# Supplementary Note: Nanobody Variants Against a Bacterial Glycine Cleavage System H Protein

The target is the glycine cleavage system H protein from a Chlamydiota bacterium.

Target sequence: MKYTESHEWVSIDGDHAIVGISNYAQKELGEIVYIELPRIGHQIRANEEAVVIESSKAAADIYSPMSGEITEVNKLLAKSPEKVNQSAEKEGWLFKLKITHPPEYEKLMDEAAYLSFIGDVETT

Starting nanobody, numbered sequentially along the chain: EVQLVESGGGLVQTGDSLRLSCAASGSSSRIFVMAWFRQAPGKQRELVARVEALDLITYADFAKVRFTISRDTAKQTVYLQMSSLRPEDTAVYYCAVRLNQQTYWGQGTQVTVSS

The predicted pose of the binder on its target:
Amino acid sequence: MKYTESHEWVSIDGDHAIVGISNYAQKELGEIVYIELPRIGHQIRANEEAVVIESSKAAADIYSPMSGEITEVNKLLAKSPEKVNQSAEKEGWLFKLKITHPPEYEKLMDEAAYLSFIGDVETT
Amino acid sequence: EVQLVESGGGLVQTGDSLRLSCAASGSSSRIFVMAWFRQAPGKQRELVARVEALDLITYADFAKVRFTISRDTAKQTVYLQMSSLRPEDTAVYYCAVRLNQQTYWGQGTQVTVSS
């Protein structure tokens, strides 16, 4: 599992990637009340806006960590967006894509680098 | 590689407002962490305000009421709206961004508040 500076995580499953937001991100957003998921079949590029999350505090754009074709969305989130608060890095996954540019994964932060990154931002 | 250009500083009187701007250039990658710091003579540099991904905002205690950070992501520009300025706000104000786990700093813009 790797992470972005915009607080998305990505996990590789064969030739597909699974994408969500980090536990840090859901904690900082607060109670999530609405999630707008991407359209299945959409061709998305790395760093393109993919999801909109609305919390009690704000609305935020979620970017794709990798390029690919959207193949699946987590349909449970339409009725139960709080699943992201409850299990951001597991059951709260947002979408899956078929990978078109595998080298993009190697540029992302591993967990140790991500924890160092959020620690540096909070203390600087 | 990344270049930051601050503007909007100057000499003002107590109670005045100023808006600082900082434009980032020289990067094709999106910048998600942008911040303002300040350094008064003889003091250490201190955070004023920071905006992160998801528009997560942090203010120093002295800035929470009187200052507002915002940004224009399309222009890669961060702003600091300062209101009800006081002489103790006199400092060099620095823009900072993080990209690829590195921090880049601007040259600073002087803000001087006279009584």

The structures and effects described here are all computed, not measured; they are likely but unverified predictions.

## 1. Arg50Phe and Leu54Val

The first variant carried two substitutions in CDR2, Arg50Phe and Leu54Val. It was expected to reduce affinity greatly, so the starting design remained the current lead. In that design, the Arg50 side chain hydrogen-bonded to the target backbone at Val121 and Thr124, while Leu54 sat against the target's His7, Ala25, Leu29 and Ala60. The variant's own interface could not be modelled reliably. Phenylalanine cannot form the hydrogen bonds of arginine, and valine is smaller than leucine, so either change may have contributed.

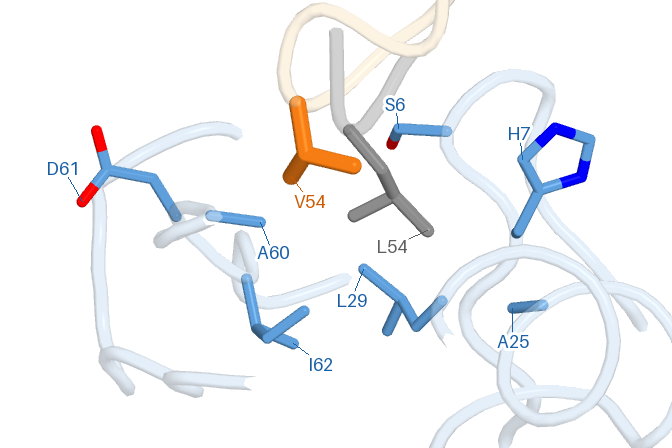
Close-up of Leu54Val, laid onto the earlier design's pose, with the old side chain in gray, the new one in orange and target residues, including His7, Ala25, Leu29 and Ala60, in blue. Each close-up shows one of several predicted models, with close polar atoms joined by dashes; the description keeps to bonds found in a majority of the models.

## 2. Phe32Met and Leu54Gln

This variant combined Phe32Met in CDR1 with Leu54Gln in CDR2. Computed binding went down sharply, and neither change was kept. Phe32 had rested against Glu5, Ser6 and Tyr63 of the target, and Leu54 had filled its largely nonpolar site. No dependable arrangement was predicted for the replacements. A likely cost was placing glutamine's polar group where leucine had been, although the loss of the aromatic ring at position 32 cannot be separated from it.

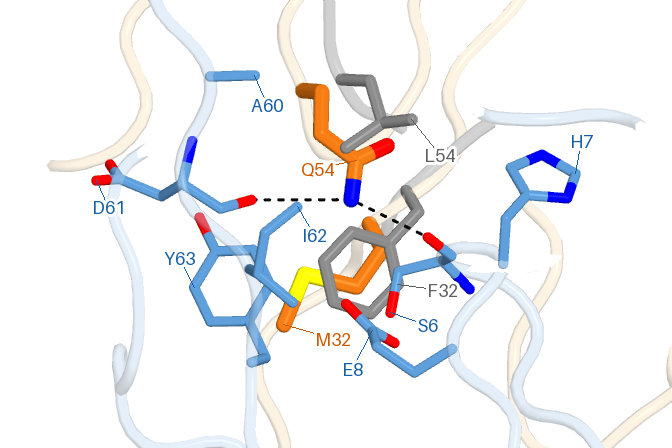
Close-up of Leu54Gln and Phe32Met, with target residues including Ser6, His7, Ala60 and Tyr63.

## 3. Phe32Leu and Arg50Phe

Here Phe32Leu was paired with Arg50Phe. The pair was expected to reduce affinity by a wide margin, leaving the current lead unchanged. Leucine is nonpolar like phenylalanine but lacks its ring, and Phe50 could not replace the side-chain hydrogen bonds from Arg50 to the backbone of Val121 and Thr124. With no trustworthy interface for the variant, the share of each substitution remained unknown.

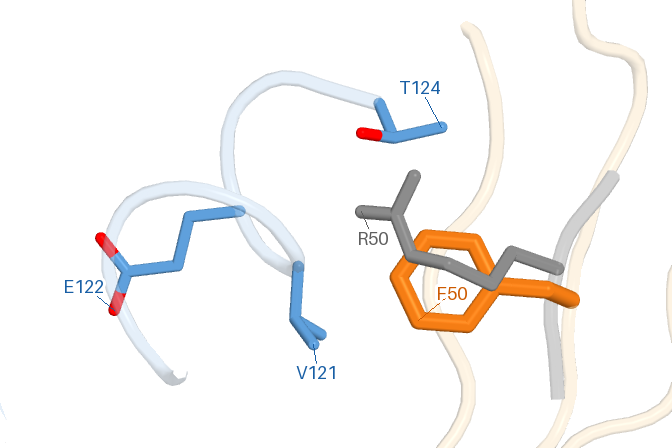
Close-up of Arg50Phe, with target residues Val121, Glu122 and Thr124.

## 4. Phe32Leu and Arg50Lys

Phe32Leu was tried again, this time with Arg50Lys, which preserved the positive charge in CDR2. Again a large drop in computed binding followed, and the variant was set aside. Lysine can form hydrogen bonds but has a different end group from arginine, so charge alone may not have been enough at position 50. Phe32Leu could equally have been responsible, and the new contacts could not be predicted with confidence.

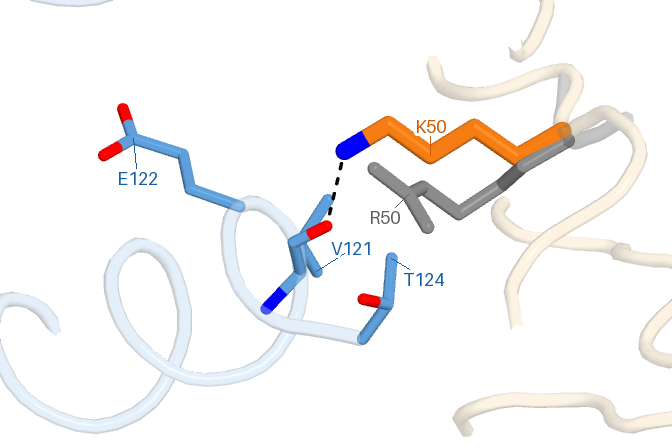
Close-up of Arg50Lys, with target residues Val121, Glu122 and Thr124.

## 5. Arg30Gly and Leu54Ala

Arg30Gly in CDR1 and Leu54Ala in CDR2 both removed side-chain bulk. This variant was expected to reduce affinity heavily, and the current lead stood. Arg30 had hydrogen-bonded through its side chain to the backbone of the target's Asn47 and lain against Tyr63; glycine has no side chain to do either. Alanine was also probably too small to cover the surface that Leu54 had shared with His7, Ala25, Leu29 and Ala60. The model gave no reliable view of the result.

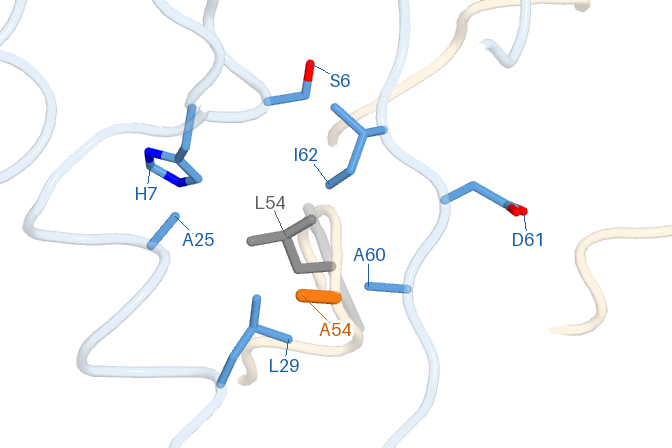
Close-up of Leu54Ala, with target residues including His7, Ala25, Leu29 and Ala60.

## 6. Phe32Arg and Glu52Lys

Phe32Arg put a positive charge in CDR1, and Glu52Lys reversed a charge in CDR2. Computed binding fell far below that of the current lead, which was retained. Phe32 had made nonpolar and aromatic contact around Tyr63, while Glu52 had hydrogen-bonded to Tyr24 and touched Val121. Both substitutions changed the local charge, a plausible source of the loss, but the new interface was too uncertain to show which mattered.

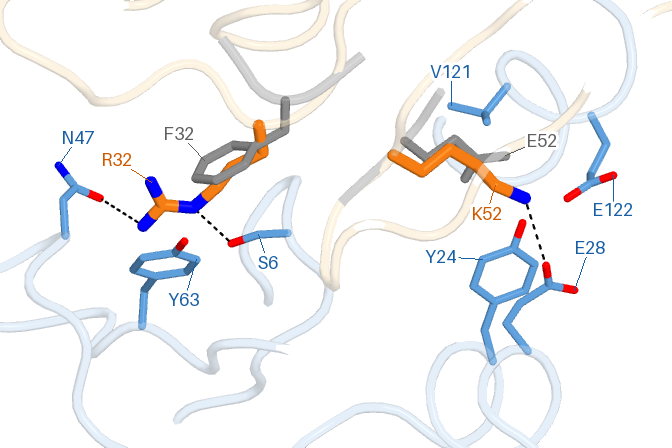
Close-up of Phe32Arg and Glu52Lys, with target residues including Ser6, Tyr24, Tyr63 and Val121.

## 7. Leu56Val and Thr58His

Two more CDR2 positions changed in this variant, through Leu56Val and Thr58His. It was expected to enhance affinity, and both substitutions entered the current lead. Val56 kept the contact with the target's Glu28 that Leu56 had made. Thr58 had no steady contact, whereas His58 lay against Val121, and its larger ring may have helped. Elsewhere, Arg98 in CDR3 gained a salt bridge with Glu5 and contact with Phe117, while Arg50 lost its hydrogen bonds to the backbone of Val121 and Thr124. The two substitutions were not tested apart.

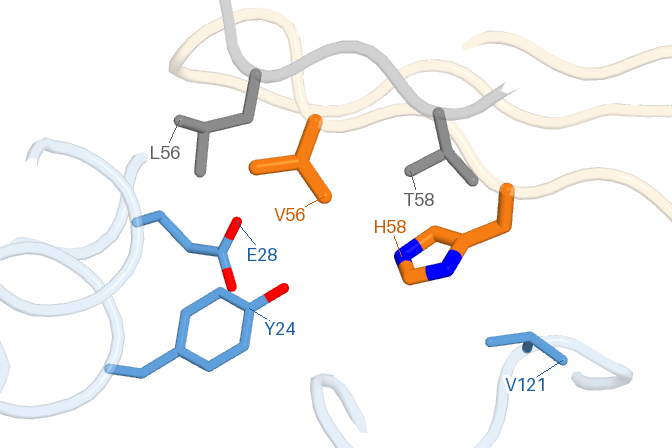
Close-up of Leu56Val and Thr58His, with target residues Tyr24, Glu28 and Val121.

## 8. Phe32Tyr and Arg98His

Phe32Tyr added a hydroxyl group in CDR1, and Arg98His replaced a long, charged side chain in CDR3. The combination was expected to reduce affinity greatly and was not adopted. In the current lead, Phe32 contacted Ser6 and Tyr63, while Arg98 paired with Glu5 and touched Phe117. Histidine is shorter and more weakly basic, so a poorer match to Glu5 is one possible reason. The variant's contacts could not be resolved, and the effect of Phe32Tyr stayed open.

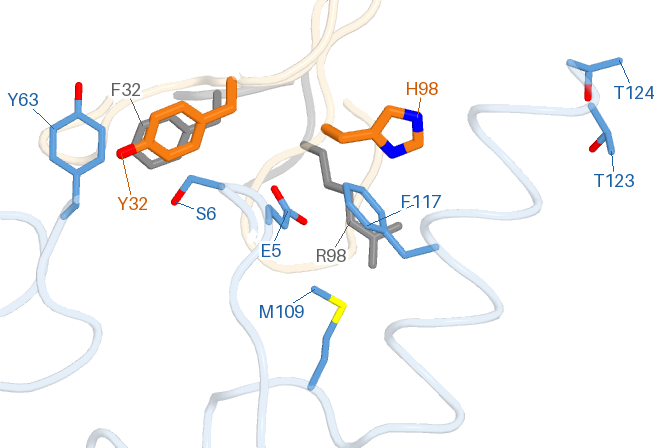
Close-up of Arg98His and Phe32Tyr, with target residues including Glu5, Ser6, Tyr63 and Phe117.

## 9. Ser29Thr and Val56Ile

This variant joined Ser29Thr in CDR1 to Val56Ile in CDR2. Computed binding went up, and the pair was carried forward. Val56 had touched only Glu28; Ile56 kept that contact and added one with Tyr24, consistent with its greater nonpolar bulk. Residue 29 made only slight contact with the target's Asn47 before and after, so the structure offered little evidence of a role for Thr29, though none was ruled out.

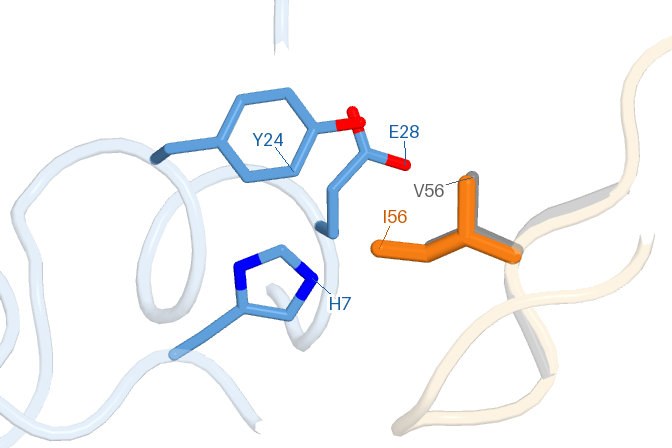
Close-up of Val56Ile, with target residues His7, Tyr24 and Glu28.

## 10. Ala96Ser and Thr103Pro

Both substitutions, Ala96Ser and Thr103Pro, fell in CDR3. Together they were expected to enhance affinity, and both joined the current lead. Ala96 had only grazed the target's Thr124, but Ser96 settled against it and formed a hydrogen bond, which alanine's side chain cannot do. Residue 103 stayed at the margin of Thr124 throughout. Arg50 also gained side-chain hydrogen bonds to the backbone of Asp120 and Thr123 while losing one to that of Phe117. Ser96 offered the clearer structural reason, but Pro103 was not tested separately.

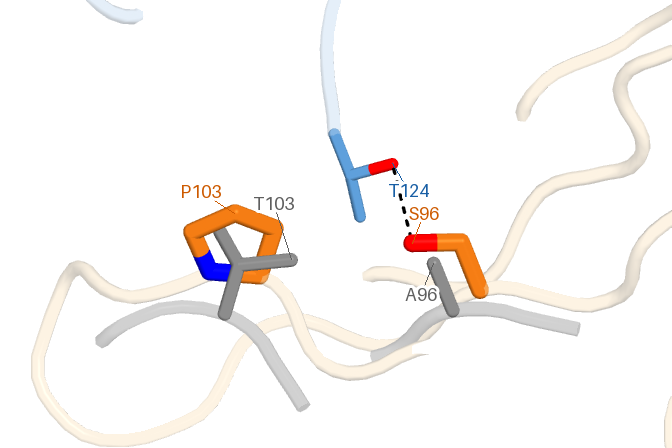
Close-up of Ala96Ser and Thr103Pro, with target residue Thr124.

## 11. Ile56Pro and Asn100Val

Ile56Pro altered CDR2 and Asn100Val altered CDR3. The variant was expected to reduce affinity by a large amount, so Ile56 and Asn100 remained. Ile56 had been in contact with Tyr24 and Glu28, whereas Asn100 had only a marginal contact with Glu5. Proline is rigid and may have disturbed the loop, but without a reliable interface this could not be confirmed, nor could Val100 be excluded as a cause.

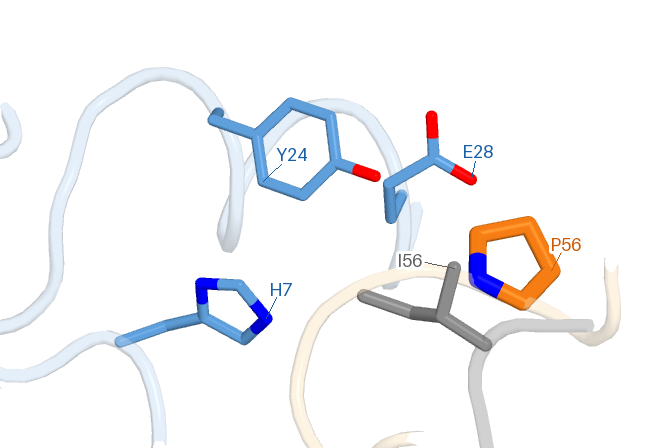
Close-up of Ile56Pro, laid onto the earlier design's pose, with target residues His7, Tyr24 and Glu28.

## 12. Ala53Asn and Arg98His

Ala53Asn in CDR2 accompanied Arg98His in CDR3. Computed binding dropped steeply, and the current lead was unchanged. Asn53 actually gained contacts: its side chain hydrogen-bonded to the backbone of Ser6 and reached Tyr63, where Ala53 had touched only Ser6. In contrast, Arg98 had paired with Glu5, bonded to the backbone of Thr124 and covered Phe117, while His98 made only faint contact there. The lost salt bridge probably outweighed the gains at position 53.

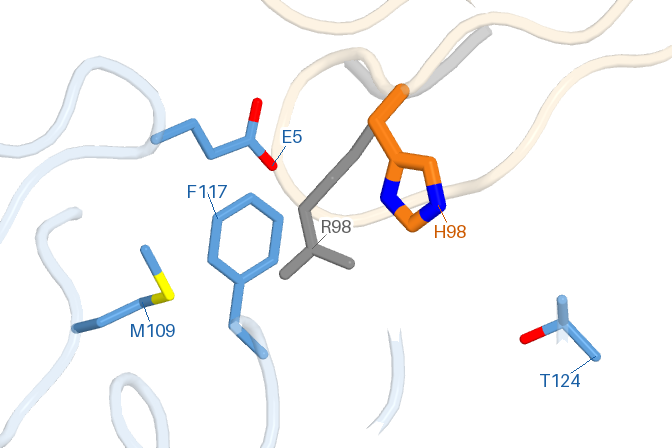
Close-up of Arg98His, with target residues Glu5, Met109, Phe117 and Thr124.

## 13. Glu52Trp and Ser96Thr

Glu52Trp placed a large aromatic side chain in CDR2, and Ser96Thr added a methyl group in CDR3. The variant was expected to reduce affinity greatly and went no further. Trp52 covered Phe117, Asp120 and Val121 but lost the hydrogen bond from Glu52 to His7. Thr96 lost steady contact with Thr124, despite retaining a hydroxyl group. More contact at position 52 therefore did not offset the losses, which may have been mainly polar.

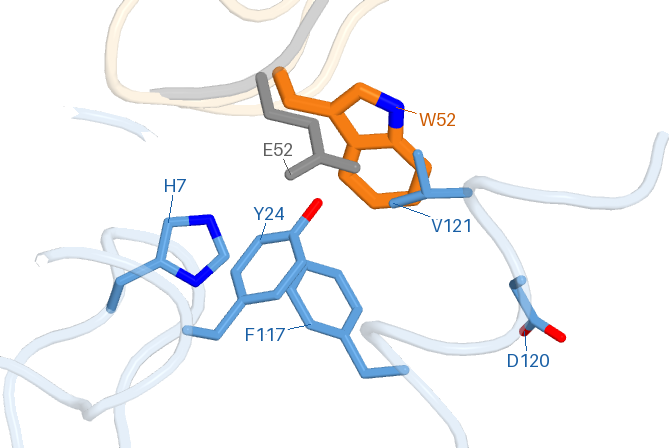
Close-up of Glu52Trp, with target residues including His7, Phe117, Asp120 and Val121.

## 14. Ala53Asn and Arg98Val

Ala53Asn returned, now alongside Arg98Val. Once more the computed effect was a large loss of affinity, and neither change was retained. Asn53 formed the same added contacts with Ser6 and Tyr63. Val98 merely brushed Glu5, without the salt bridge, the Thr124 backbone bond or the Phe117 contact of Arg98. An uncharged side chain cannot pair with Glu5, which probably contributed, although Asn53 was again present.

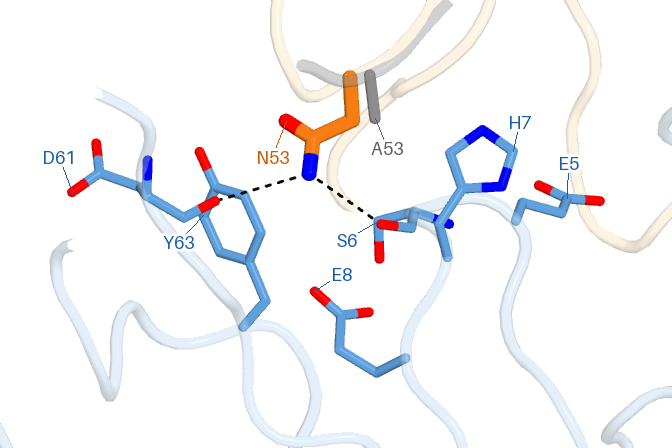
Close-up of Ala53Asn, with target residues including Ser6, His7 and Tyr63.

## 15. Phe32Met and Ser96Arg

Phe32Met was combined with Ser96Arg. This pair was expected to reduce affinity substantially, and the current lead held. Met32 preserved the contacts with Ser6 and Tyr63, so the contacts did not show a fault there. Arg96, however, lost the hydrogen bond and close fit that Ser96 had with Thr124, perhaps because it was too bulky. Arg98 also lost its contact with Glu5's surface.

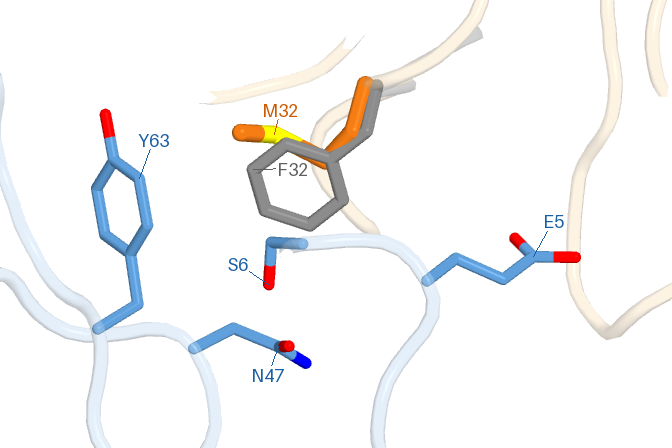
Close-up of Phe32Met, with target residues Glu5, Ser6, Asn47 and Tyr63.

## 16. His58Gln and Asn100Arg

The last variant paired His58Gln in CDR2 with Asn100Arg in CDR3. Computed binding went down markedly, and both substitutions were dropped. His58 had hydrogen-bonded to Tyr24 and rested against Val121; Gln58 made only weak contact with either. Losing the aromatic ring may have mattered. Arg100 touched Glu5 as lightly as Asn100 had, so its contacts explained nothing further.

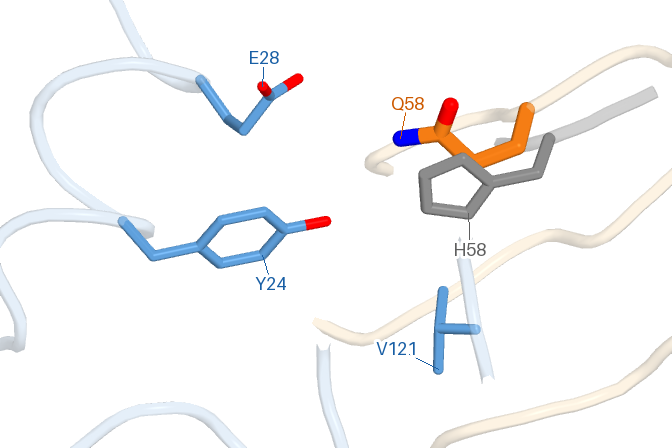
Close-up of His58Gln, with target residues Tyr24, Glu28 and Val121.

## Final design and lessons

The best design was the one reached in trial 10, with Ser29Thr, Leu56Ile, Thr58His, Ala96Ser and Thr103Pro relative to the start. Its computed binding was far stronger than that of the starting nanobody.

Final sequence: EVQLVESGGGLVQTGDSLRLSCAASGSSTRIFVMAWFRQAPGKQRELVARVEALDIIHYADFAKVRFTISRDTAKQTVYLQMSSLRPEDTAVYYCSVRLNQQPYWGQGTQVTVSS

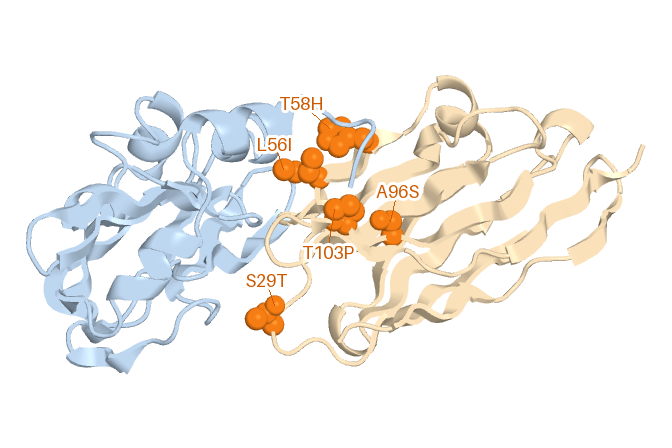
The whole final complex, with the target in pale blue, the binder in pale orange and the side chains that differ from the start as orange spheres.

The predictions favor a binder that combines nonpolar contact with well-placed polar groups. In CDR2, leucine at position 54 suits the pocket around His7, Ala25 and Leu29, and isoleucine at 56 suits Tyr24 and Glu28. Histidine at 58 serves Tyr24 and Val121. Arginine at 50 reaches the backbone of the target's C-terminal loop, and glutamate at 52 supplies a polar contact. In CDR3, arginine at 98 pairs with Glu5, while small, hydroxyl-bearing serine at 96 fits Thr124. In CDR1, phenylalanine at 32 and arginine at 30 both meet Tyr63.

The predictions advise against shrinking or polarizing Leu54, removing the charge at 98, reversing it at 52, or enlarging residue 96. These cautions remain provisional, because every variant carried two substitutions and none isolated a single effect. Replacements at 32 always accompanied another change, Asn53 was seen only with an altered Arg98, and position 100 remains unexplained.